# Mutating a helical minibinder against phosphoribosyl-ATP pyrophosphohydrolase

An arginine, with a proline and a leucine for neighbors, marks one end of this site on phosphoribosyl-ATP pyrophosphohydrolase. Much of the remaining surface is glutamate and aspartate. Every structure and binding effect described here is predicted by computation, not measured.

Target sequence: MQDPKSLTSVALFHQTFKHPVLPEPTIPSETRCNLRVSLLAEELKELEEAIENKDIVEIADALCDLQYVLSGAILEFGLGEKFKTLFDEVQRSNMSKACKTEEEAKATVAHYEAKGTPCFYEKEGDLFLVFREGDHKTLKSINYSPADLKNILEK

Starting binder, 65 residues: GPDWAEITRRIRIDHVIRRMEKAARWMREIIESGNDSEKARRRLRRLIAKYAALLAELIELLAQQ

Computed backbone of the complex, before any changes:
């Protein structure tokens, strides 16, 4: 599947119609922040109604509008140039919850069992997931690390 | 610098107008389809109510100019 050029397309729209595209990370006025939040909330409400109507065309339209307005918010907070790097770091962190090798999964199980949490691992595609006994809650790999967005924004 | 209050109003107006246009398109599709089911009638009533609410918001925004 292909990703849409959401930021680039919406940046062209903002530039054409003199809507904001800020060059550096910025927290605009409270009024501007409230505007961006309200636009997102209204499009989310549109999606909720489209789902209630069970209309896939209306759902697709609402999802496109939501992504469009979200892209506008990213540009107004001055995050357009950094957003790919920010998102890739979030994705890295989210995927670091899974174990990359069976050896890592075994070490993760040993870690939790040493702390009194019985667990087991299962292969899922090319990855391994660790599950707590009883309720099968997915436990984070010992190599999990949280996203570091501050470092990206400070550069 | 930019008149952020006026930019905010223009963006909000454009957004409200876009939503009105979409509601009107969906209303037209239901009417032209000839679908007279209870589900279609409920959708039409909700679209009419949404259009009316958006119109009220547009009137308020335009009065602030």
């Amino acid at each position: 599947m292909q990703d849409p050029k959401s930021l680039t397309s919406v940046a062209l729209f903002h530039q054409t119609f003199k809507h904001p595209v800020l060059p550096e990370p910025t927290i605009p006025s409270e009024t501007r922040c409230n505007l961006r939040v309200s636009l997102l909330a209204e499009e989310l409400k549109e999606l909720e109604e489209a789902i209630e109507n069970k209309d896939i065309v209306e759902i697709a339209d609402a999802l496109c509008d939501l992504q469009y307005v979200l892209s506008g918010a990213i540009l107004e907070f001055g995050l357009g140039e950094k957003f790919k790097t920010l998102f890739d770091e979030v994705q890295r962190s989210n995927m670091s919850k899974a174990c990359k090798t069976e050896e890592e999964a075994k070490a993760t199980v040993a870690h939790y069992e040493a702390k009194g949490t019985p667990c087991f691992y299962e292969k899922e595609g090319d990855l391994f997931l660790v599950f707590r006994e009883g309720d099968h809650k997915t436990l984070k790999s010992i190599n999990y690390s949280p996203a570091d967005l501050k470092n990206i924004l400070e550069k | 610098g930019p008149d952020w209050a006026e930019i905010t109003r223009r963006i909000r107006i454009d957004h409200v107008i876009r939503r009105m246009e979409k509601a009107a398109r969906w209303m037209r599709e239901i009417i032209e389809s000839g679908n007279d089911s209870e589900k279609a009638r409920r959708r039409l009533r909700r679209l009419i109510a949404k259009y009316a609410a958006l119109l009220a918001e547009l009137i308020e925004l335009l009065a602030q100019q």

Binder helix 1 lies along the site. Its early residues meet target P20, R32 and L35, while its later ones face an acidic stretch that includes target E42, E43, E46, D61 and D65. Helix 2 reaches target E49, N53 and E58. Mutations always refer to the binder, and each variant is compared with the parent sequence, the best design at that point.

## R12→K, H15→R and R43→H

Model output for R12→K, H15→R and R43→H: impaired binding to the target. In the parent, binder R12 touches target L35 and hydrogen-bonds to S38, binder H15 sits against target L39 and E43 and bonds to E42, and binder R43 pairs with target D55 and E58. The variant cannot be placed reliably, so the responsible mutation is unclear. The parent stays.

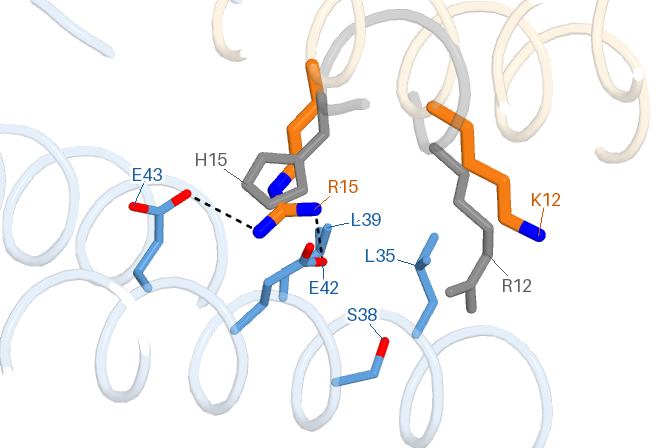
H15→R and R12→K near target L35, S38, L39, E42 and E43, with old side chains gray, new ones orange and target residues blue. Throughout, dashed lines are the polar contacts of just the one model drawn; the description keeps to bonds found in a majority of the models.

## E29→K

Grafting E29→K onto the parent sequence improves its predicted grip on the target. Neither side chain makes a lasting contact from this helix 1 position, and binder R19 loses some packing against target E42, so contacts do not explain the gain. Reversing a negative charge may suit the acidic surface at longer range. K29 is carried forward.

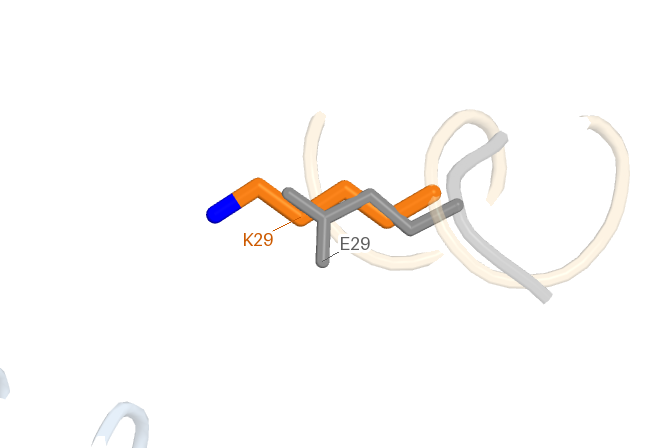
E29→K, with no target residue close enough to draw.

## D14→Y and K22→M

When D14→Y and K22→M are modeled, the complex is strongly destabilized. Binder D14 only grazes target H19 in the parent, whereas binder K22 forms salt bridges with target D61 and D65. No dependable binding position emerges for the variant. Methionine cannot replace those charge pairs, but the bulky tyrosine could also be responsible. Both are dropped.

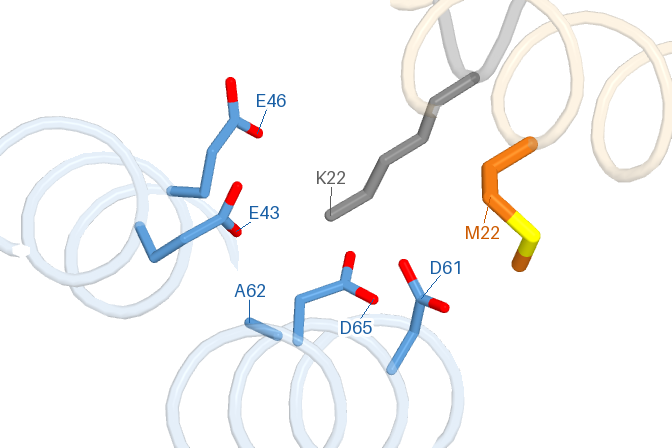
K22→M beside target E43, E46, D61, A62 and D65.

## E21→T

The predicted affinity with E21→T roughly equals that of the parent. This helix 1 position has no persistent target contact with either residue, though binder R19 regains its packing against target E42. Removing a negative charge is evidently not always enough to help. The parent stays.

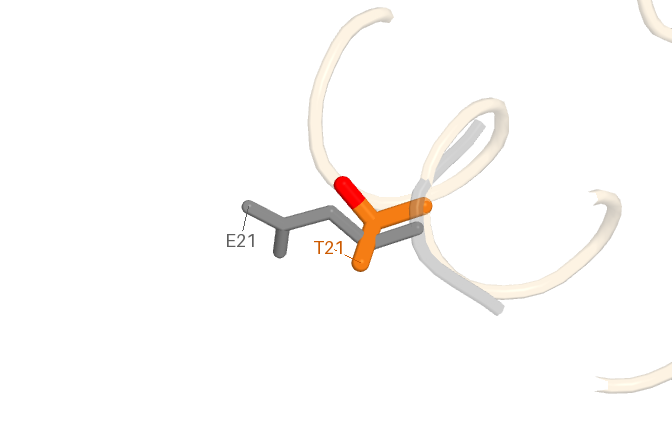
E21→T, with no target residue within drawing range.

## R18→H

R18→H appears, in the model, to improve binding. The binder arginine's salt bridge to target D65 becomes a histidine hydrogen bond to the same residue, and binder R19 settles against target E42. A compact polar ring may fit this spot in helix 1 better than a long charged chain, even opposite an aspartate. H18 joins the parent sequence.

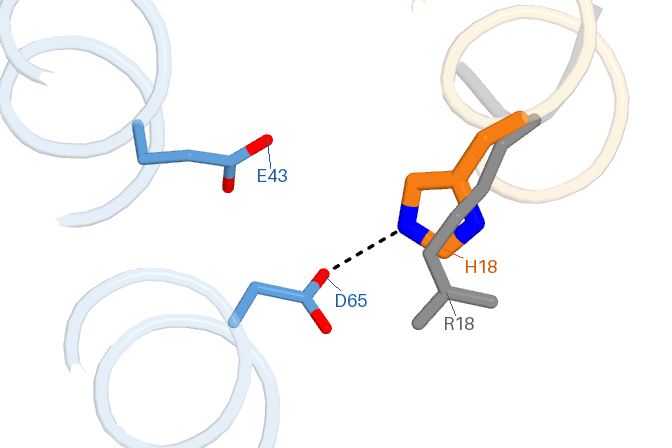
R18→H facing target E43 and D65.

## T8→H, K39→T and R43→N

The variant with T8→H, K39→T and R43→N is set against the parent, and its predicted binding is inferior. Binder H8 touches target L35 as threonine did. In helix 2, T39 loses the lysine's hydrogen bond to the backbone of target N53, while N43 bonds to N53 but forfeits the salt bridges to target D55 and E58. Those losses plausibly outweigh gains elsewhere, including a bridge from binder R25 to target D61. None of the mutations is kept.

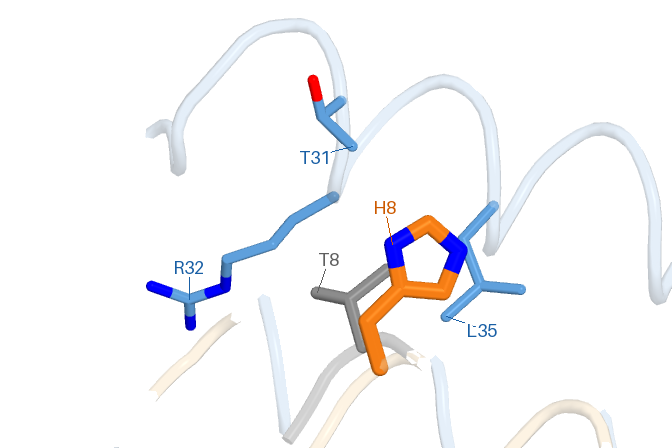
T8→H near target T31, R32 and L35.

## R43→H

Model output for R43→H alone: weaker binding. Histidine still rests against target N53 and adds a hydrogen bond to it, but the salt bridges to target D55 and E58 disappear. Binder R46 also loses target E52, while binder R25 gains target D61. Shorter and mostly uncharged, histidine probably lacks the reach and charge that suit position 43. R43 stays.

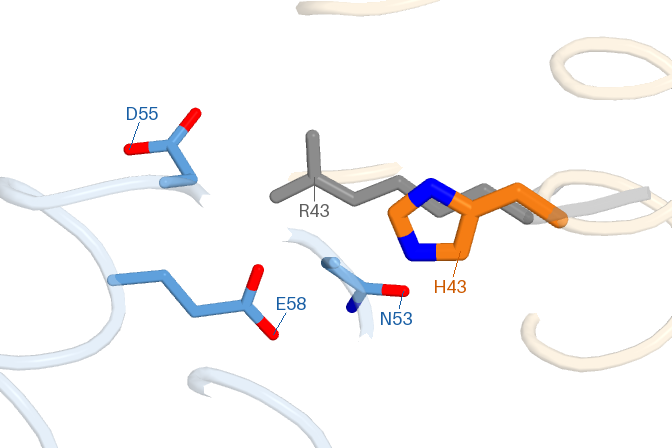
R43→H beside target N53, D55 and E58.

## R19→Q and R25→L

Grafting R19→Q and R25→L onto the parent loosens its predicted grip. Binder R19 bridges target E42 and E46 in the parent, and binder R25 just brushes target D61. The variant's placement is too uncertain to read new contacts. Removing two positive charges opposite an acidic surface is a plausible cost, though neither change is isolated. The parent stays.

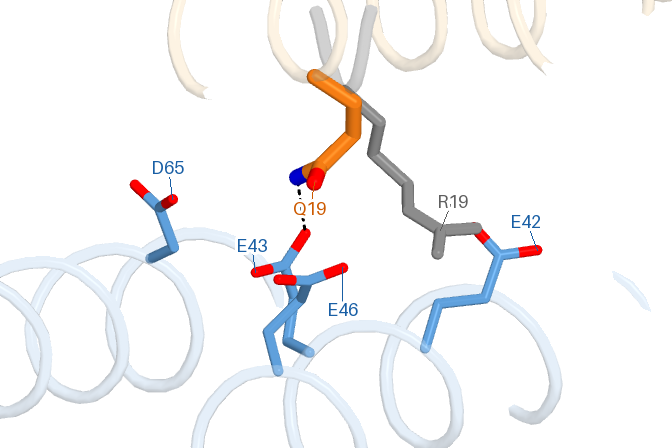
R19→Q near target E42, E43, E46 and D65.

## H18→R, R19→M and W26→R

When H18→R, R19→M and W26→R are modeled, the complex is essentially unaffected. Binder R18 forms salt bridges with target E43 and D65. Binder M19 gives up the arginine's bridges and leans on target E46. Binder R26 pairs with target E46 and E58 but loses the tryptophan's contact with D55 and V57. Gains and losses may cancel as positive charge shifts along helix 1. The parent is retained.

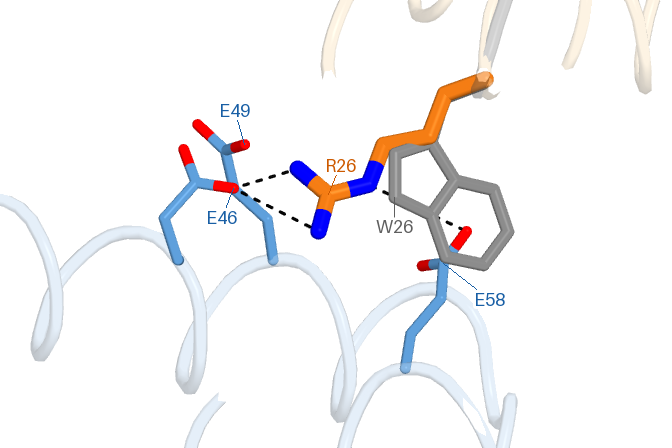
W26→R near target E46, E49 and E58, with the old binder laid onto the new pose.

## W4→D and E38→P

The computed affinity with W4→D and E38→P exceeds that of the parent. Binder W4 lay against target P20 and R32. The aspartate instead forms a salt bridge with target R32 and a hydrogen bond to S29, while binder I7 takes up contact with P20. An acid is a natural match for this basic end of the site. Position 38 in helix 2 has no stable target contact, but its proline may contribute indirectly. Both mutations are carried forward.

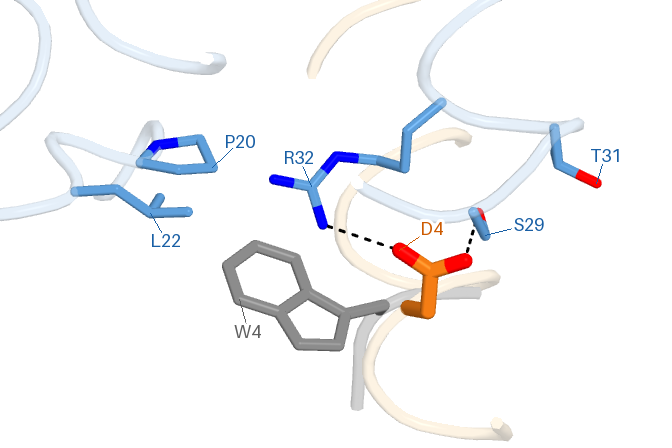
W4→D among target P20, L22, S29, T31 and R32.

## R10→N

R10→N appears to have no real effect on modeled binding. Binder R10 only skims the target loop at F17, K18 and H19, and asparagine makes no sustained contact. There seems to be little to lose here in this parent, which is retained.

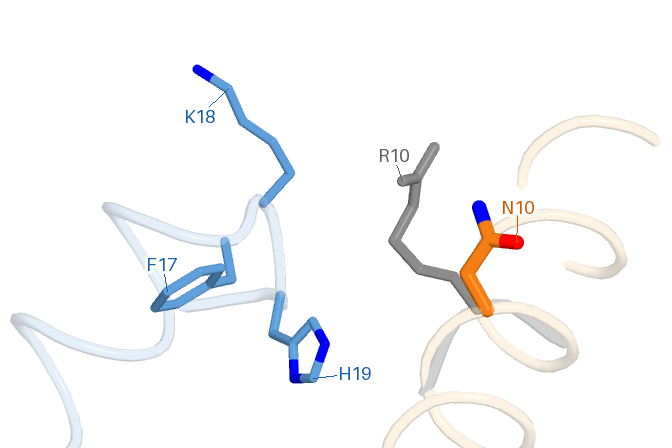
R10→N beside target F17, K18 and H19.

## I13→R, R19→L and W26→Y

The variant with I13→R, R19→L and W26→Y is compared with the parent, and its predicted binding is superior. Binder L19 trades salt bridges for packing against target E42 and E46, presumably along their carbon stems. Binder Y26 leaves target D55 and V57, keeps E58 and hydrogen-bonds to D61, a good use for a tyrosine hydroxyl. Binder H18 gains a bond to target E43, and R13 adds positive charge without direct contact. The credit cannot be divided, and all three enter the parent sequence.

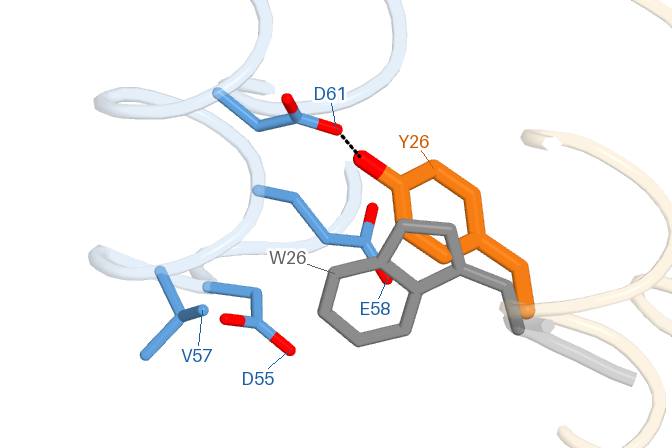
W26→Y near target D55, V57, E58 and D61.

## T8→S and K22→Y

Model output for T8→S and K22→Y: severely impaired binding. In the parent, binder T8 hydrogen-bonds to target R32, and binder K22 bridges target E43, E46 and D65. The variant has no trustworthy docked position. Serine retains a hydroxyl, so replacing the lysine with a neutral ring amid carboxylates is the likelier cause, though it is not isolated. Both are discarded.

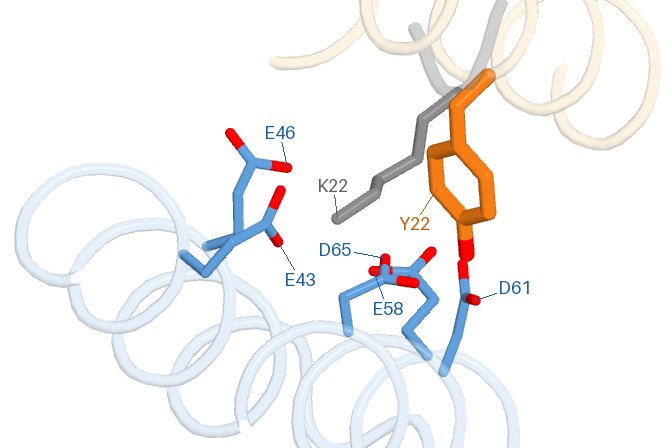
K22→Y near target E43, E46, E58, D61 and D65, with the variant laid onto the earlier design's pose.

## D36→N and R46→K

Grafting D36→N and R46→K onto the parent leaves its predicted grip about the same. Binder position 36 lies in the loop between the helices and does not engage the target. In helix 2, lysine loses only the arginine's glancing contact with target E52, and binder R43 gains a hydrogen bond to target N53. Both positions seem peripheral, and the parent stays.

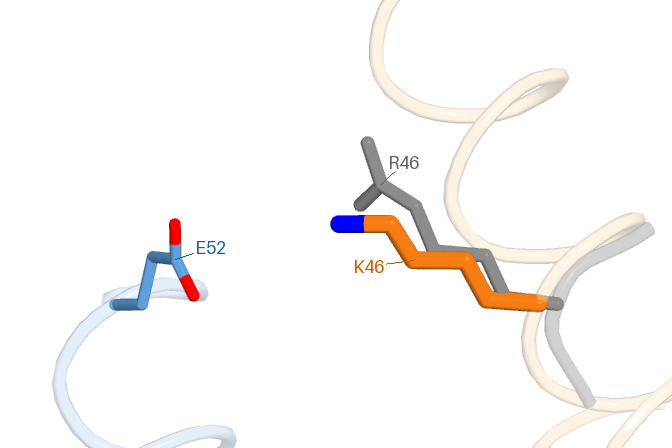
R46→K near target E52.

## I7→F and R10→H

When I7→F and R10→H are modeled, the complex is sharply destabilized. Binder I7 nestles against target P20 and R32, whereas phenylalanine makes only faint contact with K18 and R32. Binder R10, which in this parent lies along target K18 and H19 and bonds to the K18 backbone, gives way to a histidine bonded to the F17 backbone. Binder D4 and T8 also lose hydrogen bonds to target R32, suggesting that the new rings shift this end of helix 1. Neither is kept.

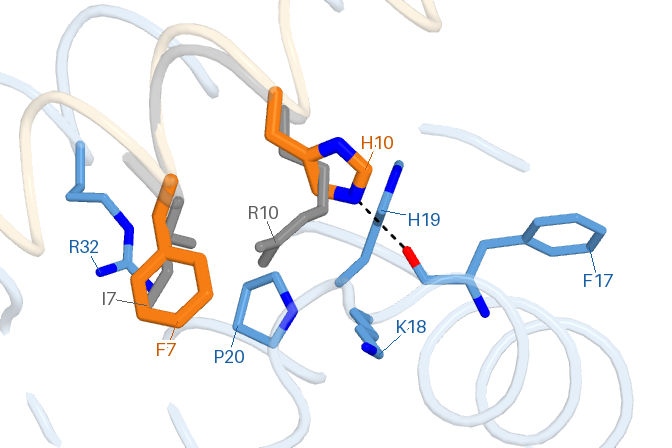
R10→H and I7→F near target F17, K18, H19, P20 and R32.

## E6→A, D36→N and R42→A

The expected affinity with E6→A, D36→N and R42→A is on a par with the parent's. These binder positions, in helix 1, the loop and helix 2 respectively, make no regular target contact before or after, which fits the neutral result. The parent stays.

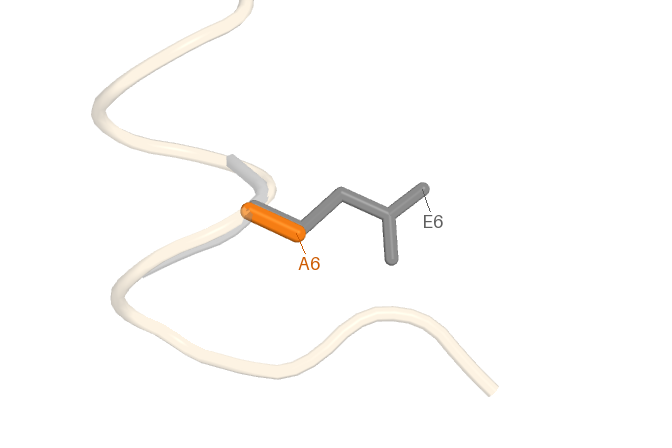
E6→A, with no target residue near enough to show.

## D14→Y and R25→G

D14→Y with R25→G appears to impair predicted binding greatly. In the parent, binder D14 hydrogen-bonds to target H19, and binder R25 pairs with target D61. The model finds no convincing placement for the variant. Tyrosine may crowd the target loop, while glycine removes a salt bridge and can weaken a helix. Both variants containing Y14 fare badly, but each carries another suspect mutation. The parent is retained.

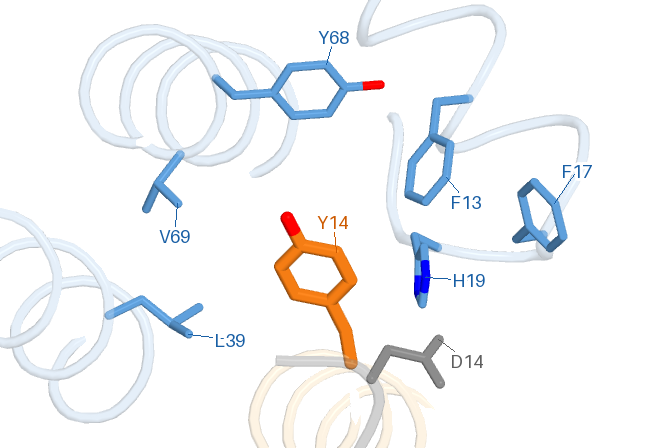
D14→Y among target F13, F17, H19, L39, Y68 and V69.

## E21→T, D36→N and I48→R

The variant with E21→T, D36→N and I48→R is set against the parent, and its computed binding is superior. None of these positions holds a target contact before or after, so contacts offer no explanation. T21 and N36 appeared in neutral variants, while R48 in helix 2 is new but never tested alone. Together they make the binder more positive, which may suit the acidic site. All three are kept.

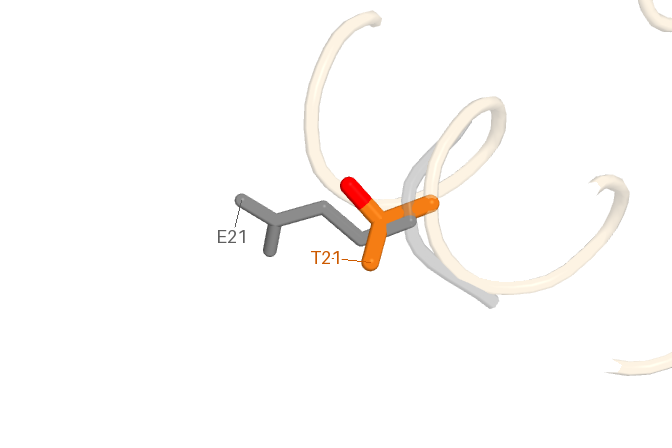
E21→T, with no target residue close enough to appear.

## The resulting design and what the target favors

This last variant is the best overall, with a confidently modeled interface and far better predicted binding than the start.

Final sequence: GPDDAEITRRIRRDHVIHLMTKAARYMRKIIESGNNSPKARRRLRRLRAKYAALLAELIELLAQQ

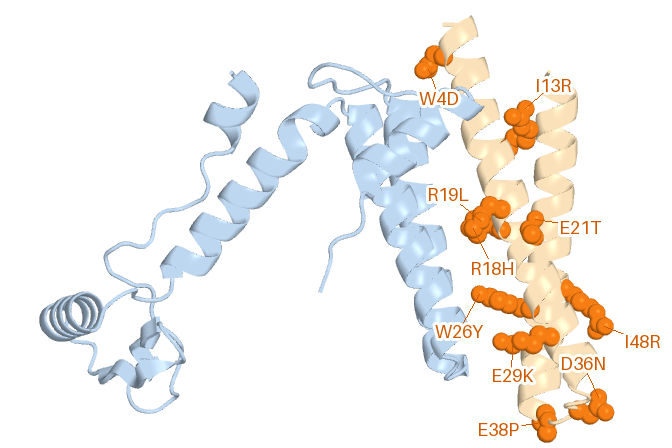
The whole final complex, with the target pale blue, the binder pale orange and side chains that differ from the start as orange spheres.

The predictions favor a helix matched to two different surfaces. Around target P20, R32 and L35, the preferred design has an acid at binder position 4, a hydrogen-bonding threonine at 8 and branched aliphatic side chains at 7 and 11. Binder R10 and D14 hold the target loop at K18 and H19.

Along the acidic stretch, the predictions favor positive charge at selected positions. Binder K22 meets target E43, E46 and D65, binder R25 meets target D61, and binder K29 now reaches target D55. From helix 2, R43 pairs with target E58 and K50 with target E46 and E49. Not every position needs a charge: histidines at binder 15 and 18 and tyrosine at 26 supply hydrogen bonds, and leucine at 19 supplies packing. Extra positive charge away from the interface may also help, though not consistently.

The predictions argue against shorter, neutral replacements for binder R43. On evidence from combined mutations only, they also disfavor neutral residues at 22, bulky aromatics at 7 or 14, and leucine or glycine at 25.